Student: A methionine sits on a loop amid acidic and aromatic residues in our target, the YopX protein domain-containing protein from Tamlana carrageenivorans. How does our 85-residue minibinder meet it?

Target: MDREIKFRFWDKTLNKMIYRALLPYDCEHKDIKVMQFTGFKDCKGVDIYEGDILTSIDIFDKSEQVYWCETYGGWMLDMTDSQDQKDGTVLGSDLEDFQFYVSGNIYENK

Starting binder: MIEEFRIAKRLAKKIAEEALEEGLEPRVRTGFYVRGREALRALARLIDDNSVKVVILTDPDGNVVIVVAKREGNRIIIDIIRIKP

Structure prediction before any mutation:
């Protein structure tokens, strides 16, 4: 059983999000930021990537950022809005408990 | 803190659902404080306000998440606040 492995990247020079496979040239370009597909989809079937901002359809008025947590070893949703000290809940379990949709990401909504 | 945030989210959802049944508009927000003088003053004001519901969640390391529910007119504002030591 194969899990889909894919990335997107933000090109700072072009100010654009690009959804394609990375090439060796892309990795040498210092003005890009690479984001992993988390393996999860939102409630509308949209792929959820690292750095996405999710909003709950149910009751949440505030957005939550998708991030990788080194100490947990998994994808999480940030509940702190802190630049330095992200903390919160596990992405997978939250998607079971709540309806979320991708409402933006950390690069396109700045 | 994963479990404490999980409880806080579920509590916030329950409060919001009850508010909807009463015809109120719920709004859930998140926040962050570093432990210190400002955080202590903010917490003291919340605890002293009898019109505000406060639930405090802690882990064994002394980390804190606070759920605060306050009615503002026809809205209920539910804040989930992380305080780091």
């Amino acid at each position: 059983m194969d899990r889909e492995i894919k990335f997107r990247f933000w090109d700072k020079t072009l100010n654009k999000m690009i959804y394609r496979a990375l090439l060796p040239y892309d990795c040498e370009h210092k003005d890009i930021k690479v984001m992993q597909f988390t393996g999860f989809k939102d409630c509308k079937g949209v792929d959820i990537y690292e750095g996405d901002i999710l909003t709950s359809i149910d009751i949440f008025d505030k957005s939550e950022q998708v991030y990788w947590c080194e100490t947990y070893g998994g994808w999480m949703l940030d509940m702190t809005d802190s630049q330095d000290q992200k903390d919160g809940t596990v992405l997978g379990s939250d998607l079971e408990d709540f309806q979320f949709y991708v409402s933006g990401n950390i690069y396109e909504n700045k | 803190m994963i479990e404490e945030f999980r409880i806080a989210k579920r509590l916030a959802k329950k409060i919001a659902e009850e508010a909807l049944e009463e015809g109120l508009e719920p709004r859930v927000r998140t926040g962050f404080y570093v432990r210190g003088r400002e955080a202590l003053r903010a917490l003291a004001r919340l605890i002293d306000d009898n019109s505000v519901k406060v639930v405090i969640l802690t882990d064994p390391d002394g980390n804190v998440v606070i759920v605060v529910a306050k009615r503002e007119g026809n809205r209920i504002i539910i804040d989930i606040i992380r305080i780091k030591p």

Tutor: That is target Met79, touched by the binder's first helix and two of its strands. The structures here are computed, and every effect on binding comes from a calculation rather than an experiment. Each mutant is compared with the baseline, the best design so far.

Student: Does A12D with R29M give the target a stronger partner?

Tutor: No, a far weaker one is predicted, with no reliable pose. In the starting binder, Ala12 on the first helix grazes target Ile59, while Arg29 on the first strand has no steady contact. A charge beside that isoleucine may be costly.

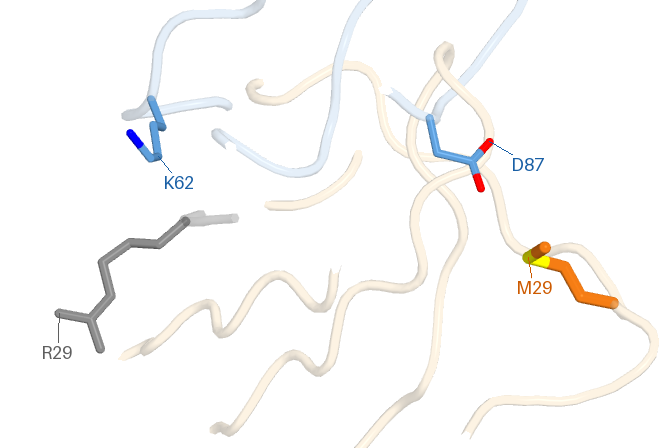
R29M is overlaid on the earlier pose near target Lys62 and Asp87, with the old side chain gray, the new orange and target residues blue. Each close-up shows one of several predicted models, with close polar atoms joined by dashes; a bond that most other predictions lack is treated as absent in the text.

Student: Is F5L with K9E an improvement?

Tutor: No, a large predicted regression, without a dependable pose. On the helix, Phe5 rests against target Met79, and Lys9 forms salt bridges with target Glu64 and Asp94. Glutamate probably repels both acids.

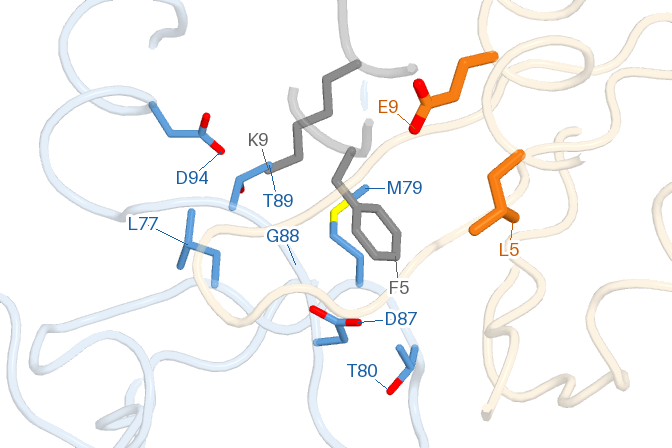
K9E and F5L are overlaid on the earlier pose near target Met79 and Asp94.

Student: Does R6Y with V28Q leave binding unchanged?

Tutor: No, predicted binding falls sharply and placement becomes uncertain. Helix residue Arg6 only brushes the target, but strand residue Val28 lies against target Ile59 and Phe60, a greasy patch that may suit glutamine poorly.

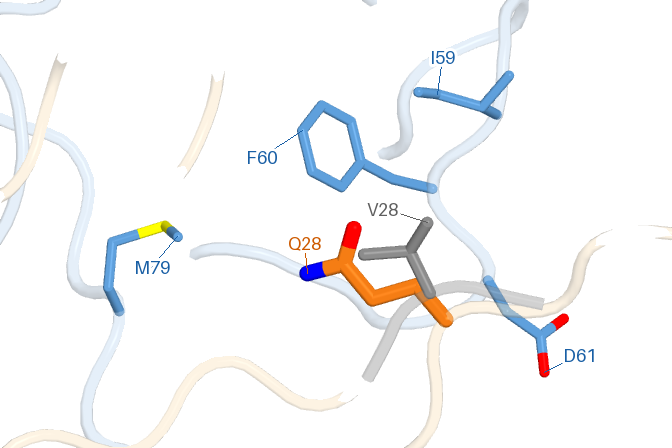
V28Q is overlaid on the earlier pose near target Ile59 and Phe60.

Student: What is the net effect of K9M with T30D?

Tutor: A large predicted loss, with no settled pose. Methionine cannot make Lys9's salt bridges, and aspartate puts a charge where strand residue Thr30 touches target Met79. Either could hurt.

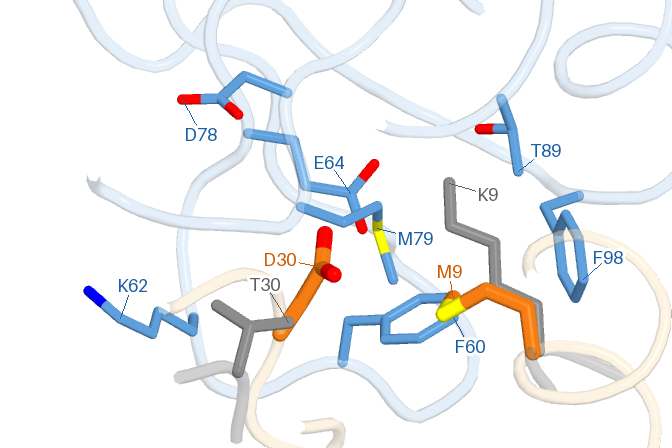
K9M and T30D are overlaid on the earlier pose near target Glu64 and Met79.

Student: Does A12I with T30E gain or lose affinity?

Tutor: It loses much of its predicted affinity and has no clear pose. Isoleucine may crowd the space by target Ile59, while glutamate again brings an acid toward target Met79.

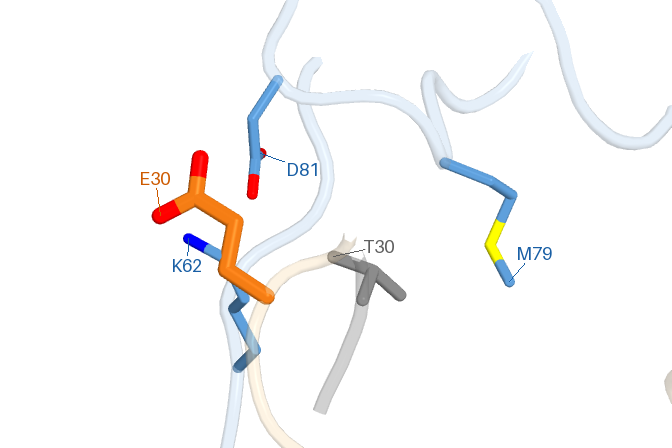
T30E is overlaid on the earlier pose near target Lys62 and Met79.

Student: Does K13E with R82E make a stronger partner?

Tutor: No, a far weaker one is expected, its pose unresolved. Helix residue Lys13 leans on target Ile59 and Phe98, and Arg82 on the binder's fourth strand pairs with target Asp87. Reversing both charges likely clashes with this acidic surface.

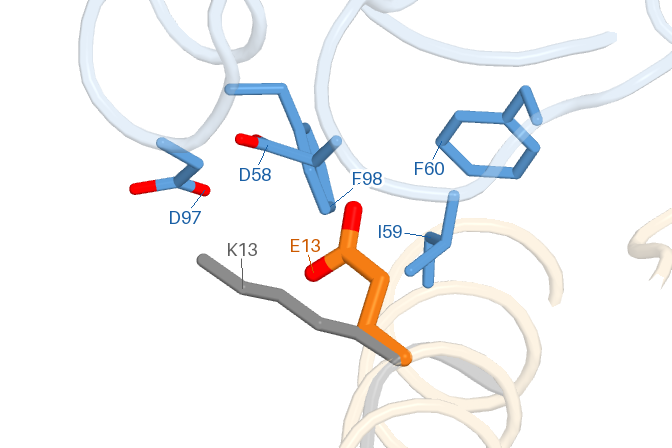
K13E is overlaid on the earlier pose near target Asp58, Ile59 and Phe98.

Student: Does F5Y with K13L improve binding?

Tutor: No, it is a predicted regression. Tyr5 trades target Met79 and Asp87 for Thr89, and Leu13 keeps target Phe98 but loses Ile59. New polar contacts from binder Thr30 and Arg82 apparently don't compensate.

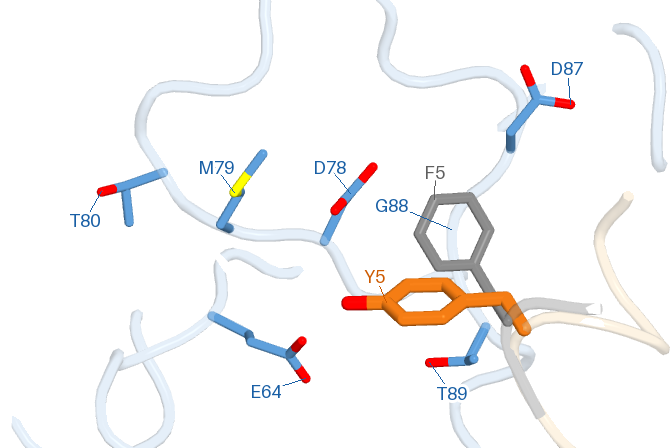
F5Y is shown with target Met79, Gly88 and Thr89.

Student: Is binding unchanged by I2N with V28L?

Tutor: No, computed binding goes down. Helix residue Ile2 nestles against target Tyr72, Met76 and Val90, whereas asparagine only skims the surface. Leu28 keeps its nonpolar contacts but loses a backbone hydrogen bond to target Asp61.

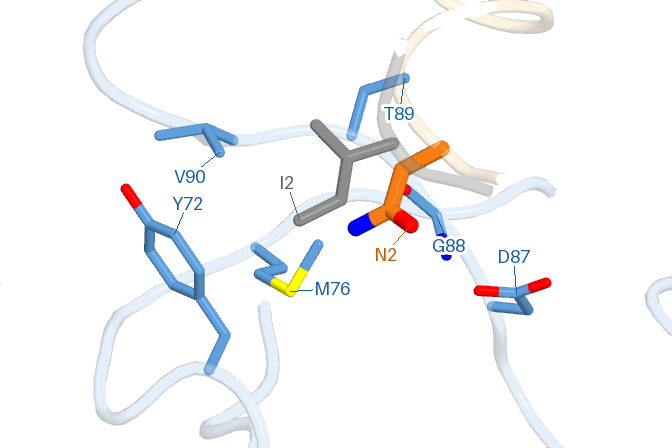
I2N is shown with target Tyr72, Met76 and Val90.

Student: What is the net result of R27K with F32N?

Tutor: Essentially no predicted effect, so the baseline stays. Strand residue Lys27 preserves the salt bridge to target Asp61. Loop position 32 lets go of target Thr80 and Ser82, but binder Tyr33 takes them up, perhaps compensating.

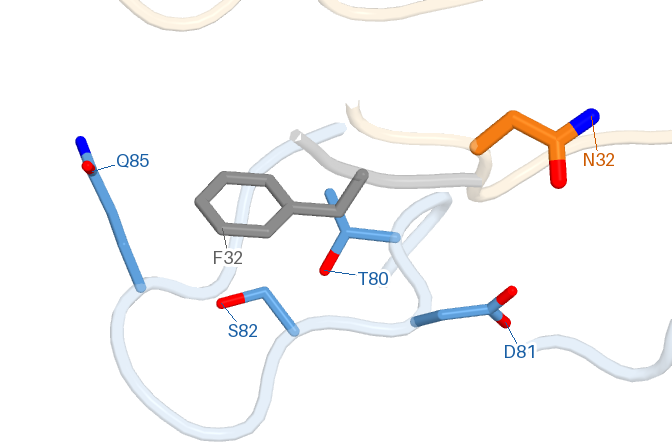
F32N is shown with target Thr80, Asp81 and Ser82.

Student: Is affinity gained or lost with M1A and A16P?

Tutor: Predicted affinity drops steeply, leaving no trustworthy pose. Binder Met1 hardly reaches target Asp87, while Ala16 touches target Ile59 from within the helix, which proline probably disrupts.

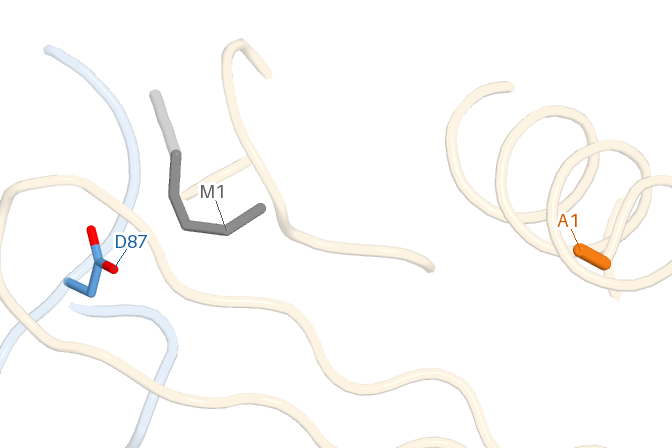
M1A is overlaid on the earlier pose near target Asp87.

Student: Would F5R with K9S be a stronger partner?

Tutor: No, a much weaker one in the prediction, with uncertain placement. Serine lacks Lys9's charge and reach toward the target's acids, and arginine replaces a nonpolar ring beside target Met79.

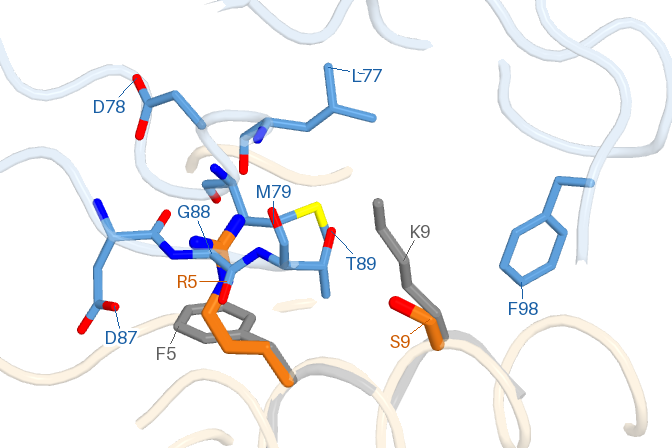
K9S and F5R are overlaid on the earlier pose near target Met79 and Thr89.

Student: Does K9R with T30F represent an improvement?

Tutor: No, a modelled regression. Arg9 keeps both salt bridges but loses target Phe60 and Thr89, including the hydrogen bond. Phe30 touches target Met79, as threonine does. Lysine's shape may matter alongside its charge.

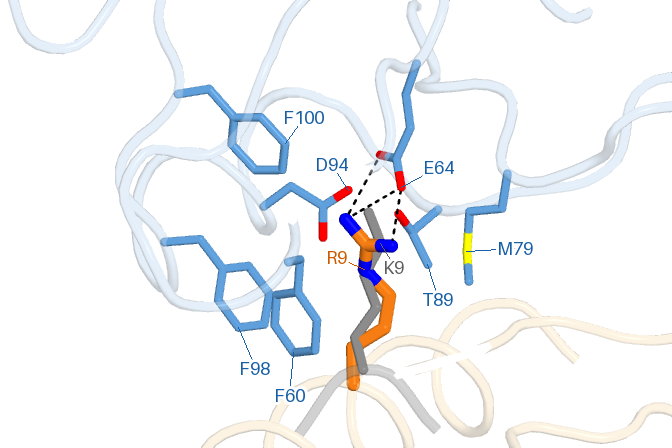
K9R is shown with target Glu64, Thr89 and Asp94.

Student: Does R82Y with K84T leave binding as it is?

Tutor: No, predicted binding declines. Binder Tyr82 still touches target Asp87 but cannot form the salt bridge, a plausible cost. Binder loop position 84 loses only a glancing contact with target Gln85.

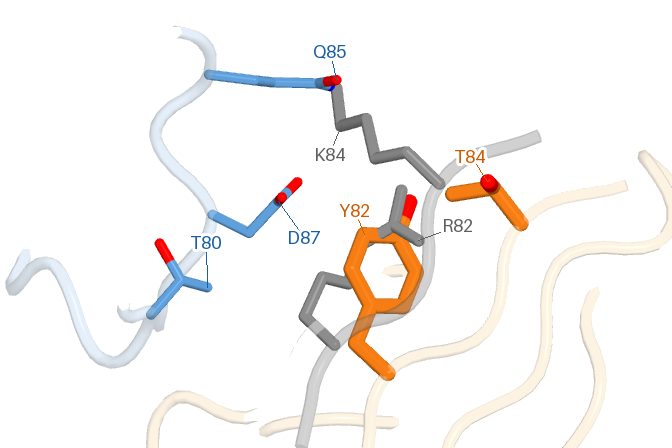
R82Y and K84T are shown with target Gln85 and Asp87.

Student: On balance, what does K13M with R27L do?

Tutor: It gives a net loss in predicted binding, without a reliable pose. Two positive charges disappear, including the partner of target Asp61, probably weakening attraction to the acidic site.

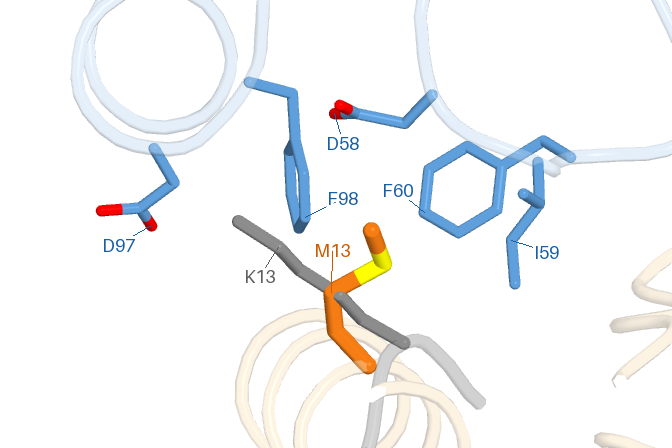
K13M is shown with target Asp58, Ile59 and Phe98.

Student: Does M1R with I80E gain or lose affinity?

Tutor: It is expected to lose heavily, and no pose is convincing. Binder Met1 is peripheral, but Ile80 on the fourth strand presses against target Met79, where an acid is likely unwelcome.

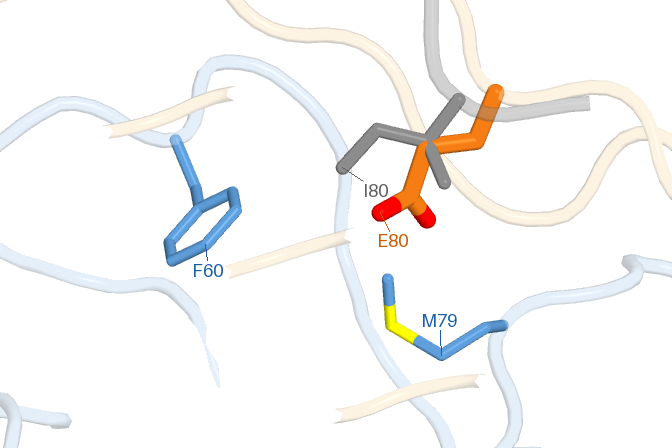
I80E is overlaid on the earlier pose near target Phe60 and Met79.

Student: Does I2P with F5L give the target a stronger partner?

Tutor: Yes, a stronger one is predicted, and it becomes the baseline. Pro2 retains only target Met76, and Leu5 retains target Met79 and Gly88, so these reduced contacts don't explain the gain. A new salt bridge from binder Arg6 to target Glu96 may help, and proline is generally tolerated at a helix's start. Neither mutation can take sole credit.

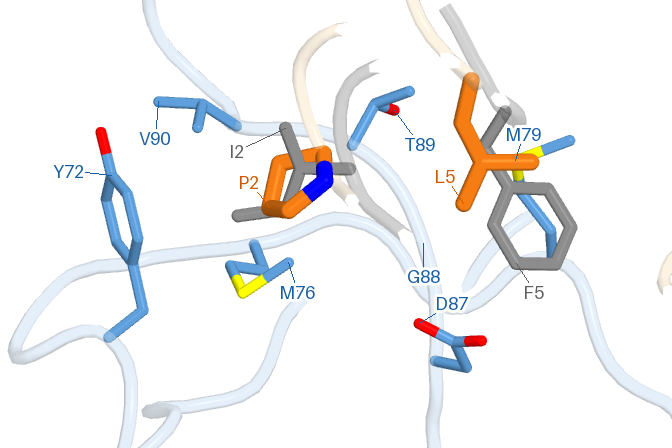
I2P and F5L are shown with target Met76, Met79 and Gly88.

Student: Is adding T30F and G31I an improvement?

Tutor: Yes, a predicted improvement, and both join the baseline. Phe30 now reaches target Phe60, Lys62 and Glu64 as well as Met79. Its strand neighbor Ile31 has no steady contact but may stiffen the backbone. Binder Phe32 gains target Met79, Thr80 and Asp87, though Val28's backbone hydrogen bond goes. T30F fares worse in the K9R mutant, so context seems to matter.

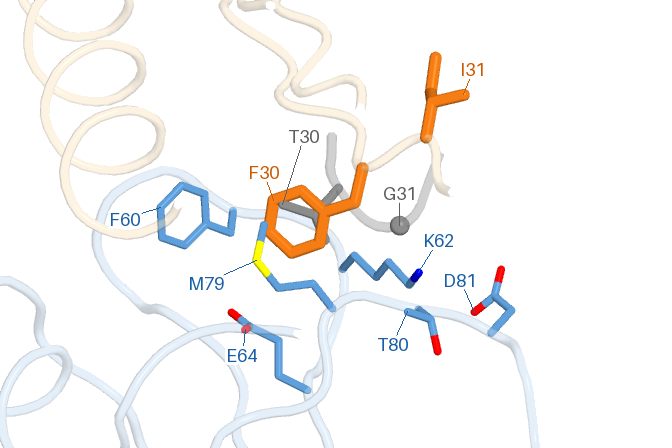
T30F and G31I are shown with target Phe60, Lys62, Glu64 and Met79.

Student: Does R10F with A12V leave that baseline's binding unchanged?

Tutor: No, computed binding plunges and the pose is uncertain. The helix loses Arg10's positive charge beside target Asp97, and valine adds bulk near target Ile59. Either could be responsible.

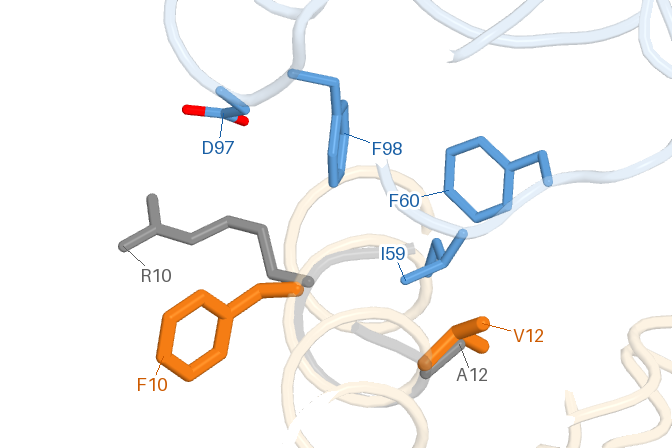
R10F and A12V are overlaid on the earlier pose near target Ile59 and Asp97.

Student: What is the net effect of A12V with F30M?

Tutor: A large predicted loss. Val12 now touches target Phe60, Met30 loses target Glu64, and binder Tyr33 loses its hydrogen bond to target Asp87. These modest shifts don't fully explain the drop, though every mutant enlarging Ala12 fares badly.

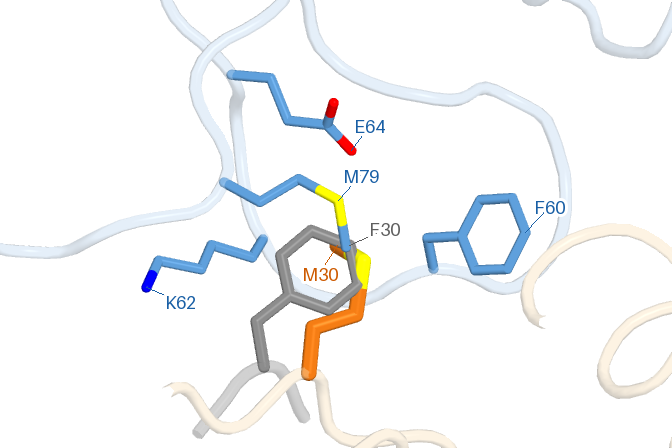
F30M is shown with target Phe60, Glu64 and Met79.

Student: Which design is best overall?

Tutor: The one carrying I2P, F5L, T30F and G31I. It is predicted to bind far better than the start, with a confidently modelled interface.

Final binder: MPEELRIAKRLAKKIAEEALEEGLEPRVRFIFYVRGREALRALARLIDDNSVKVVILTDPDGNVVIVVAKREGNRIIIDIIRIKP

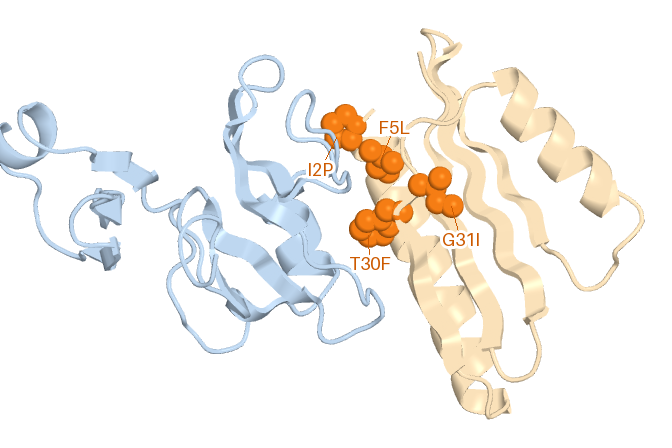
The final complex shows the target in pale blue and the binder in pale orange, with side chains changed from the start as orange spheres.

Student: So what does this target want from a binder?

Tutor: The predictions favor nonpolar packing surrounded by positive charge, though paired mutations leave individual roles inferred. Binder Leu5, Phe30, Phe32 and Ile80 gather around target Met79, while binder Ala16 and Val28 cover target Ile59. Lysine suits binder position 9, reaching target Glu64, Asp94 and Thr89, and binder Arg6, Lys13 and Arg82 pair with further acids. The predictions also favor keeping binder Ala12 small, and avoiding acids at these contacts, polar replacements in the nonpolar patch, and proline deep in the helix.